Student: How does a nanobody cover a sheet of exposed aromatic rings while satisfying the charged side chains around them? That is the problem posed by this cold shock DNA-binding protein, a transcriptional regulator from Alphaproteobacteria.

The target is: METIQDNNRQDENSLTGIVKWFNPGKGYGFIAPDQGGNDIFVHISAVQHAGLRKLNEGERVRFALQQREGRVAAIGIERLH

The starting nanobody is: QVQLQESGGGLVQAGGSLRLSCTTSGRTSSLAIISWFRQAPGEEREFVGAIFLVVDILDYADSVKGRFTISRDNAKNTFYLQMNSLKTEDTAVYYCAALTFSAKGPDDDYQYWGQGTQVTVSS

Folding the sequences together gives this model.
């Protein structure tokens, strides 16, 4: 009898939110998550990895969380329509 | 609820080296960015370099690339600015500053600043 293990992991869950602001000159910005809570930091490297030059205020995005030393940042950015 | 303390400034000959320290305390998990700035008398404050803490990425002003290096010692909650090949135009008060995850807008200043440490480079 074969047991199927749940592979749902916290770092693979995606979130949605609205870009609160992004400053391409400074190289960072923040996303307001739809579920509420603290704004989520996003570095320009995650934006560039998504093939984008910048994010625009008010854009809806999907993203995942990168966690390191108790800090979180948005990764895996995807624009939503 | 975050404190920053700079140390390590002083007088140094051109071509010399100096290492500045920025010790952080308090709710350090709230910090997103640690940056170094400098300001000479009568001039605007100038960005020197930053470490983006979650992504562990370093960024430097063009004027210091290749000469200055930012590093950290997590056990001491301390960030360093190693300054090599110093020039007289590097003379300034150097500040470490911290941006938190609670920043409100694209033009928000860093929320926490040290008192500054003087670096003087003589010819």
């Amino acid at each position: 009898m074969e047991t199927i293990q749940d592979n749902n992991r916290q770092d693979e869950n995606s979130l949605t939110g609205i870009v609160k602001w992004f400053n391409p000159g400074k190289g960072y910005g923040f996303i307001a998550p739809d579920q509420g809570g603290n704004d989520i930091f996003v570095h320009i490297s995650a934006v560039q990895h998504a093939g984008l030059r910048k994010l625009n205020e008010g854009e809806r995005v999907r993203f995942a969380l990168q966690q390191r030393e108790g800090r979180v940042a948005a990764i895996g950015i995807e624009r939503l329509h | 609820q975050v404190q920053l303390q700079e140390s390590g400034g002083g007088l140094v000959q051109a071509g010399g080296s100096l290492r500045l320290s920025c010790t952080t305390s308090g709710r350090t998990s709230s910090l997103a960015i640690i940056s170094w700035f400098r300001q000479a008398p009568g001039e605007e404050r100038e960005f020197v370099g930053a470490i983006f803490l979650v992504v562990d990425i370093l960024d430097y002003a063009d004027s210091v690339k290749g000469r200055f290096t930012i590093s950290r010692d997590n056990a001491k909650n301390t960030f360093y600015l190693q300054m090599n090949s110093l020039k007289t135009e590097d003379t300034a008060v150097y500040y470490c500053a911290a941006l938190t995850f609670s920043a409100k807008g694209p033009d928000d200043d860093y929320q926490y600043w040290g008192q500054g440490t003087q670096v003087t480079v003589s010819s």

Tutor: All structures and binding outcomes here are computed, not measured. Numbering is sequential along each chain, without an antibody scheme. Each round alters the template, the best nanobody so far.

Student: What happens with Ile33 to Leu, Thr100 to Asp, Phe101 to Asp and Gly105 to Asp?

Tutor: The variant ranks worse and cannot be placed reliably. In the template, Ile33 and Phe101 both rest against target Phe41. Disturbing that cover may hurt, but no single substitution can be blamed.

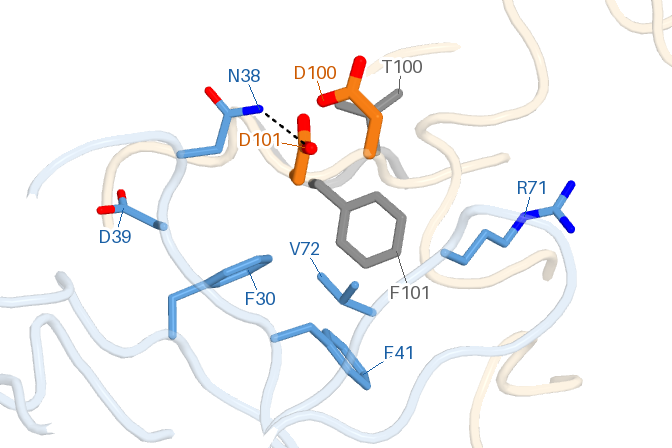
Phe101 to Asp and Thr100 to Asp near target Phe30, Phe41 and Arg71, with old side chains gray, new ones orange and target residues blue. Only one of the repeated predictions is pictured each time, with dashes for its possible hydrogen bonds; a bond that most other predictions lack is treated as absent in the text.

Student: And Asp56 to Tyr?

Tutor: Computed binding goes down, and the pose becomes uncertain. Asp56 forms a salt bridge with target Arg68, which a bulky, neutral ring cannot reproduce.

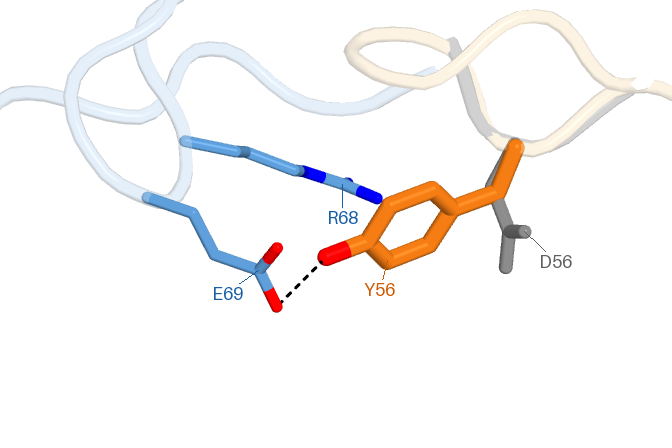
Asp56 to Tyr beside target Arg68 and Glu69.

Student: What about Gly105 to Asp alone?

Tutor: The ranking is essentially unchanged, so the template stays. Either residue merely grazes target Trp21.

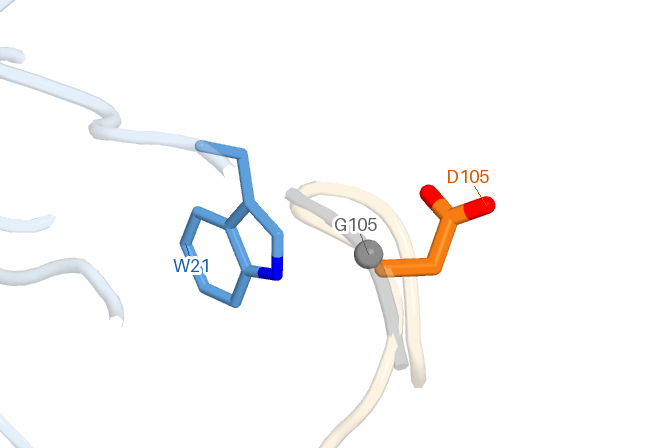
Gly105 to Asp beside target Trp21.

Student: Ser29 to Asp, Leu53 to Tyr, Leu99 to Gly and Gly105 to Pro?

Tutor: That ranks far worse, with no dependable pose. Leu53 normally lies against target Arg71, and Leu99 against target Tyr28. Glycine removes the latter side chain, one possible cause among several.

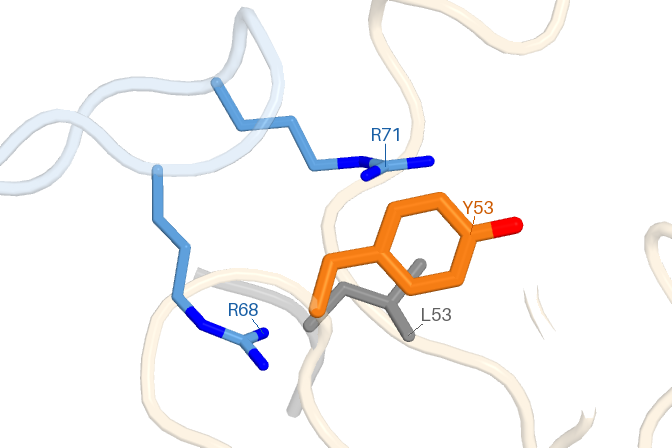
Leu53 to Tyr, overlaid on the earlier pose, near target Arg68 and Arg71.

Student: Leu31 to Arg, Val55 to Trp, Asp56 to Gln and Phe101 to Glu?

Tutor: Computed binding drops sharply, leaving the geometry unresolved. Tryptophan might crowd target His43, where Val55 sits, and glutamine lacks the charge that pairs with target Arg68.

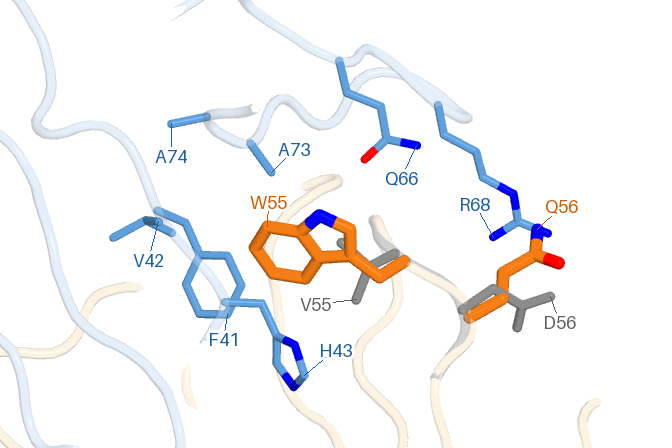
Val55 to Trp and Asp56 to Gln, overlaid on the earlier pose, near target His43 and Arg68.

Student: How does Leu99 to Phe fare?

Tutor: It is predicted to bind far worse, and no trustworthy pose emerges. This CDR3 leucine meets target Tyr28, perhaps in a space unsuited to a rigid ring.

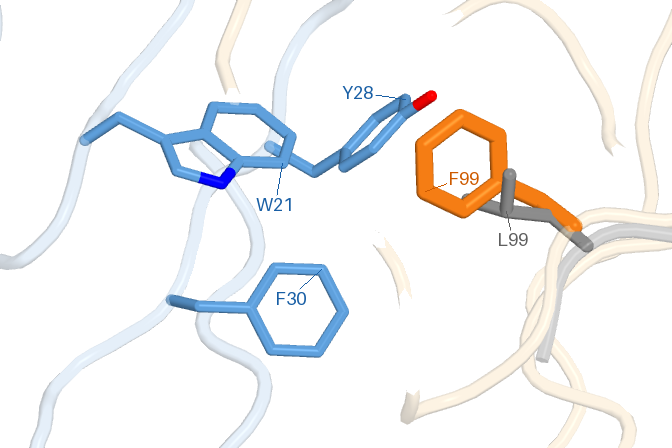
Leu99 to Phe among target Trp21, Tyr28 and Phe30.

Student: Ser29 to Thr, Phe52 to Trp, Leu53 to Asp and Gly105 to Ile?

Tutor: This round ranks far worse, without a credible placement. Phe52 nestles among target Tyr28, Phe41 and His43, where tryptophan may be too large, though its effect is not isolated.

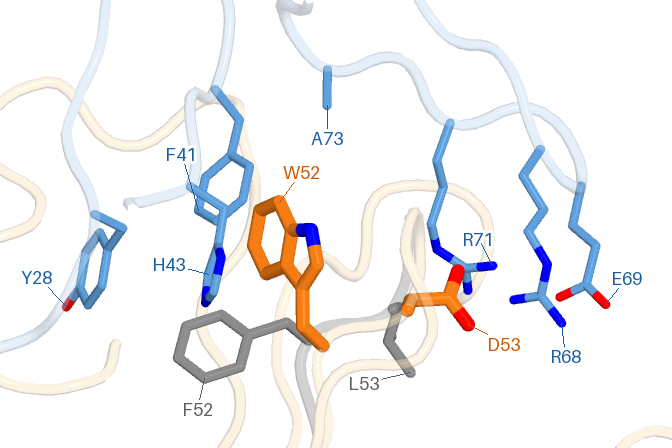
Phe52 to Trp and Leu53 to Asp, overlaid on the earlier pose, near target Tyr28, Phe41, His43 and Arg71.

Student: Ser29 to Glu, Val54 to Tyr, Ala103 to Leu and Lys104 to Trp?

Tutor: The modelled interface deteriorates badly, and its arrangement is uncertain. Val54 fits against target Arg71, Val72 and Ala73, and the binder's Ala103 against target Phe30. The replacements could overfill either spot.

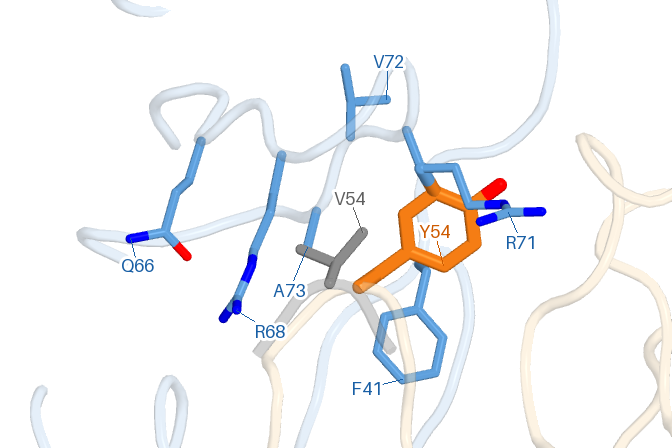
Val54 to Tyr near target Arg71, Val72 and Ala73.

Student: What about Ala32 to Leu?

Tutor: The modelled interface improves greatly, making this the template. In CDR1, alanine reaches only target Phe41, while leucine spans both that ring and Phe30, probably burying more nonpolar surface. The binder's Val54 gains a backbone hydrogen bond to target Arg68, and its Phe101 leaves target Phe41 and Arg71.

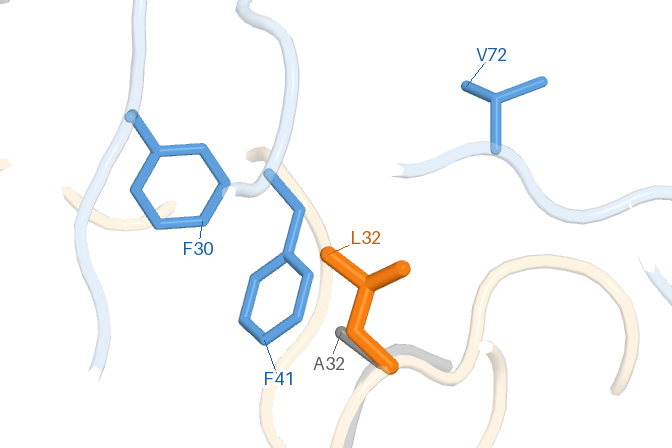
Ala32 to Leu beside target Phe30 and Phe41.

Student: And Phe101 to Asn?

Tutor: Computed binding goes up, and the substitution is kept. The ring now rests on target Asn38, whereas asparagine just brushes target Phe30. The benefit may come through the binder's neighbouring Ser102, which gains hydrogen bonds to target Lys20 and Trp21.

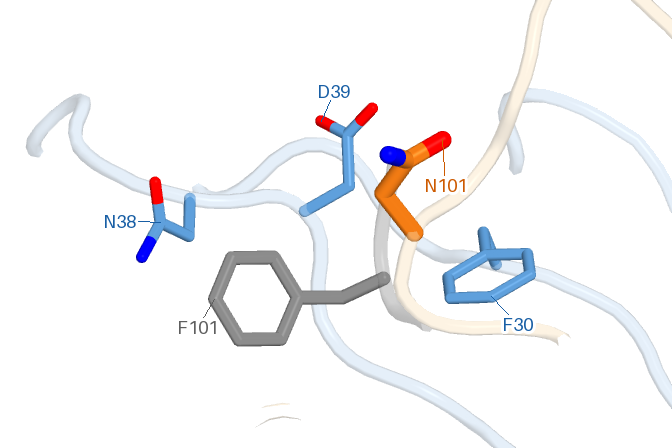
Phe101 to Asn near target Phe30, Asn38 and Asp39.

Student: Phe52 to Ser?

Tutor: It ranks far worse. Serine hydrogen-bonds to target His43 but gives up this CDR2 ring's packing against target Tyr28, Phe41 and His43. One polar bond apparently cannot replace that aromatic cover.

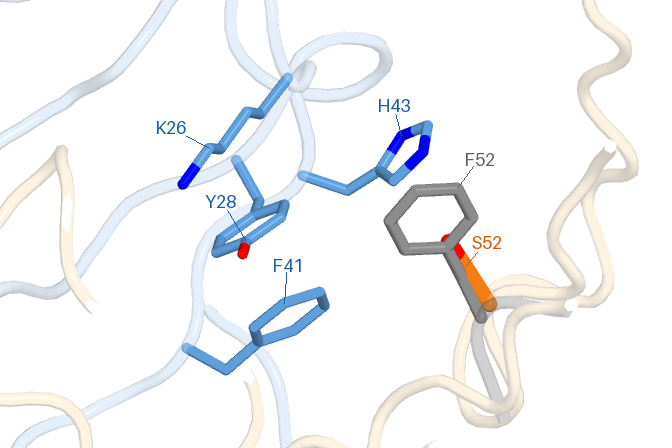
Phe52 to Ser among target Tyr28, Phe41 and His43.

Student: What does Tyr110 to Trp do?

Tutor: Computed binding falls steeply. Both rings only skim target Tyr28, but the binder's Ser102 loses its bonds to target Lys20 and Trp21, suggesting that the larger ring shifts CDR3.

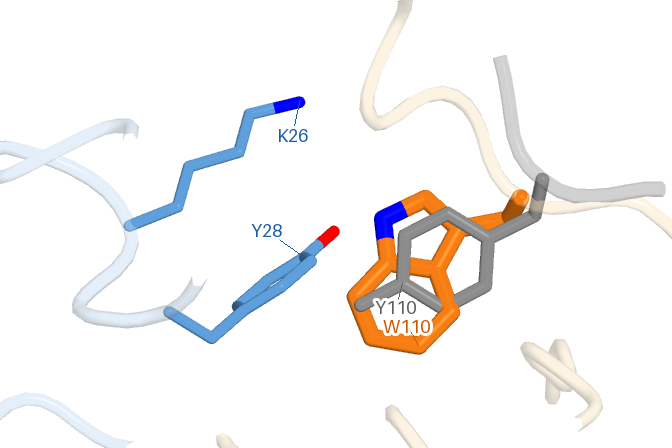
Tyr110 to Trp near target Lys26 and Tyr28.

Student: Leu31 to Ile, Val54 to Ile, Asn101 to Arg and Gly105 to His?

Tutor: The variant is predicted to bind better, and all four enter the template. Ile54 keeps valine's contacts and adds packing against target Phe41, Gln66 and Arg68. Ile31 retains a backbone bond to target Arg71, while binder positions 101 and 105 hardly engage. The extra packing plausibly outweighs losses such as the binder's Asp56 salt bridge, but this round cannot assign credit.

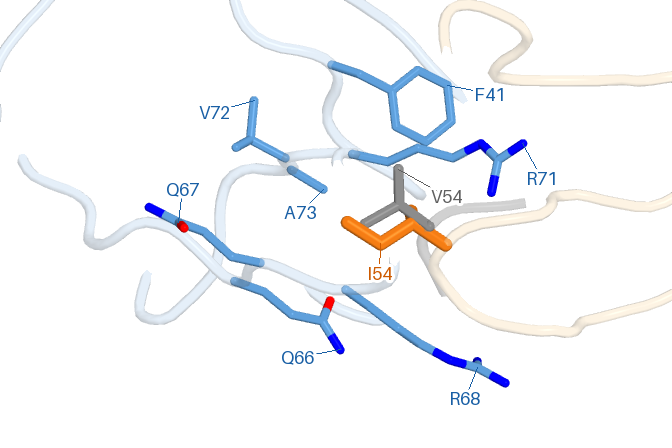
Val54 to Ile among target Phe41, Gln66, Arg68 and Arg71.

Student: And Arg101 to Pro?

Tutor: That ranks worse. Neither residue makes much contact, but the binder's Ser102 loses its hold on target Lys20, Phe30 and Asp39. Proline's constrained backbone may misplace its neighbour.

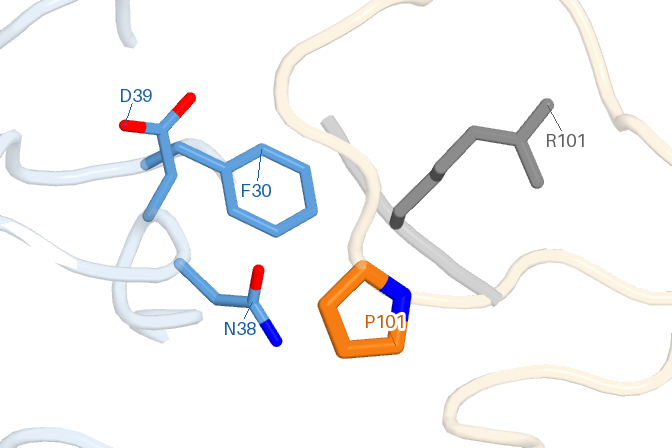
Arg101 to Pro near target Phe30, Asn38 and Asp39.

Student: Ile54 to Val, Leu58 to Thr, Thr100 to Gly and Arg101 to Ser?

Tutor: The modelled interface deteriorates markedly. Valine no longer packs against target Phe41 or Arg68. The other three positions have little direct contact, yet CDR3 loses interactions with target Lys20, Lys26 and Phe30, so loop shape may also matter.

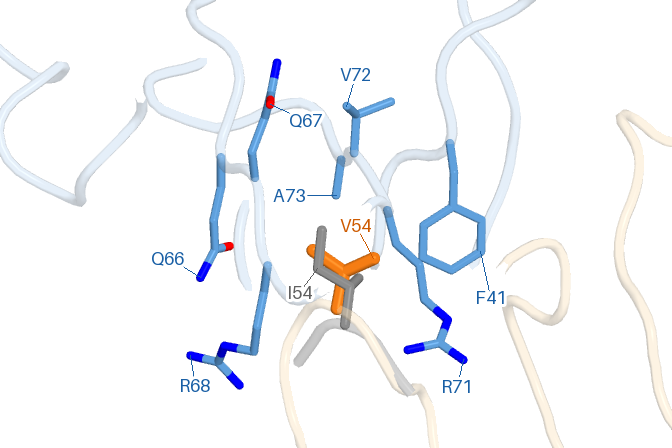
Ile54 to Val near target Phe41, Gln66 and Arg68.

Student: What about Ile54 to Val with Arg101 to Asp, His105 to Gly and Asp109 to Glu?

Tutor: It is predicted to bind far worse. Position 54 loses some packing and its backbone bond. Asp109 has a salt bridge to target Lys26 and a hydrogen bond to target Tyr28, and glutamate keeps neither. Reach may count as well as charge, although the substitutions are confounded.

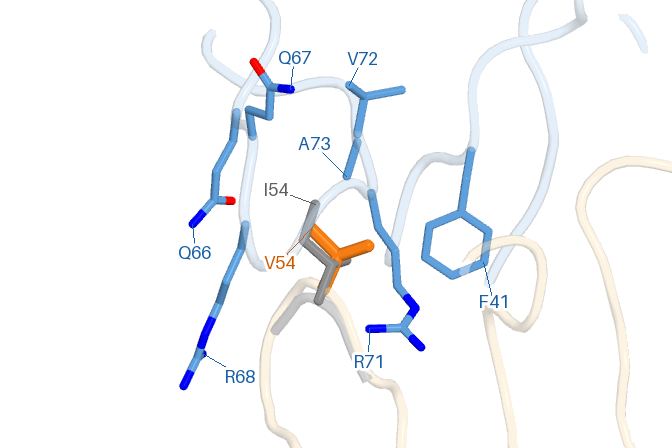
Ile54 to Val near target Arg68, Arg71, Val72 and Ala73.

Student: Tyr110 to Arg?

Tutor: Computed binding goes down sharply. Arginine hydrogen-bonds to target Tyr28, which tyrosine scarcely reaches, so the contacts do not explain the result.

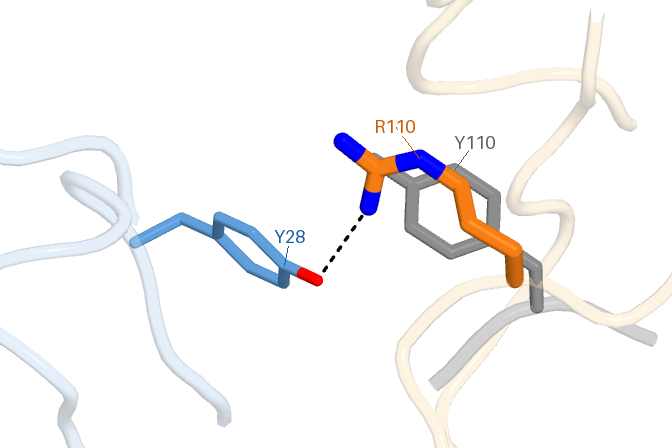
Tyr110 to Arg beside target Tyr28.

Student: And Leu53 to Asp alone?

Tutor: It ranks worse. Aspartate trades packing against target Arg71 for a salt bridge and adds a backbone bond to target Arg68. However, the binder's Thr28 and Ile54 lose their backbone bonds to those arginines, which may cost more than the charge pair gains.

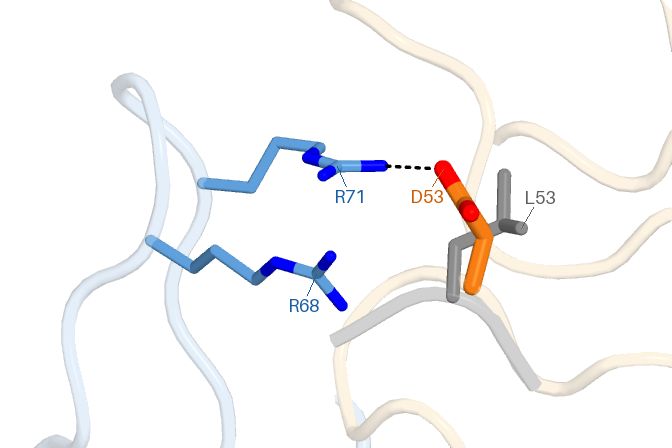
Leu53 to Asp beside target Arg68 and Arg71.

Student: Which design comes out best?

Tutor: The template carrying Ile31, Leu32, Ile54, Arg101 and His105. It ranks far better than the start, with a confidently predicted interface.

Its sequence is: QVQLQESGGGLVQAGGSLRLSCTTSGRTSSILIISWFRQAPGEEREFVGAIFLIVDILDYADSVKGRFTISRDNAKNTFYLQMNSLKTEDTAVYYCAALTRSAKHPDDDYQYWGQGTQVTVSS

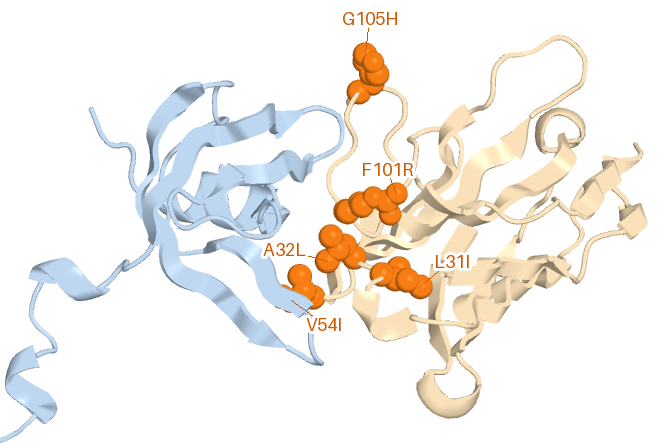
The final complex, with the target pale blue, the binder pale orange and side chains that differ from the start as orange spheres.

Student: So what does this target want from a binder?

Tutor: The predictions favor closely fitted hydrophobic cover over target Tyr28, Phe30, Phe41 and His43. The binder supplies it with an aromatic ring at Phe52 and aliphatic side chains at Leu32, Ile33, Ile54 and Leu99, with Leu32 the clearest single gain. Around the rim, they favor backbone hydrogen bonds to target Arg68 and Arg71, leucine at binder position 53, and short polar side chains, Ser102 and Asp109, facing the target's lysines.

They disfavor shrinking the binder's Phe52 to serine, putting a ring at 56 or 99, placing proline at 101, or exchanging Tyr110 for tryptophan or arginine. A new salt bridge or hydrogen bond should be weighed against the packing and backbone bonds it displaces.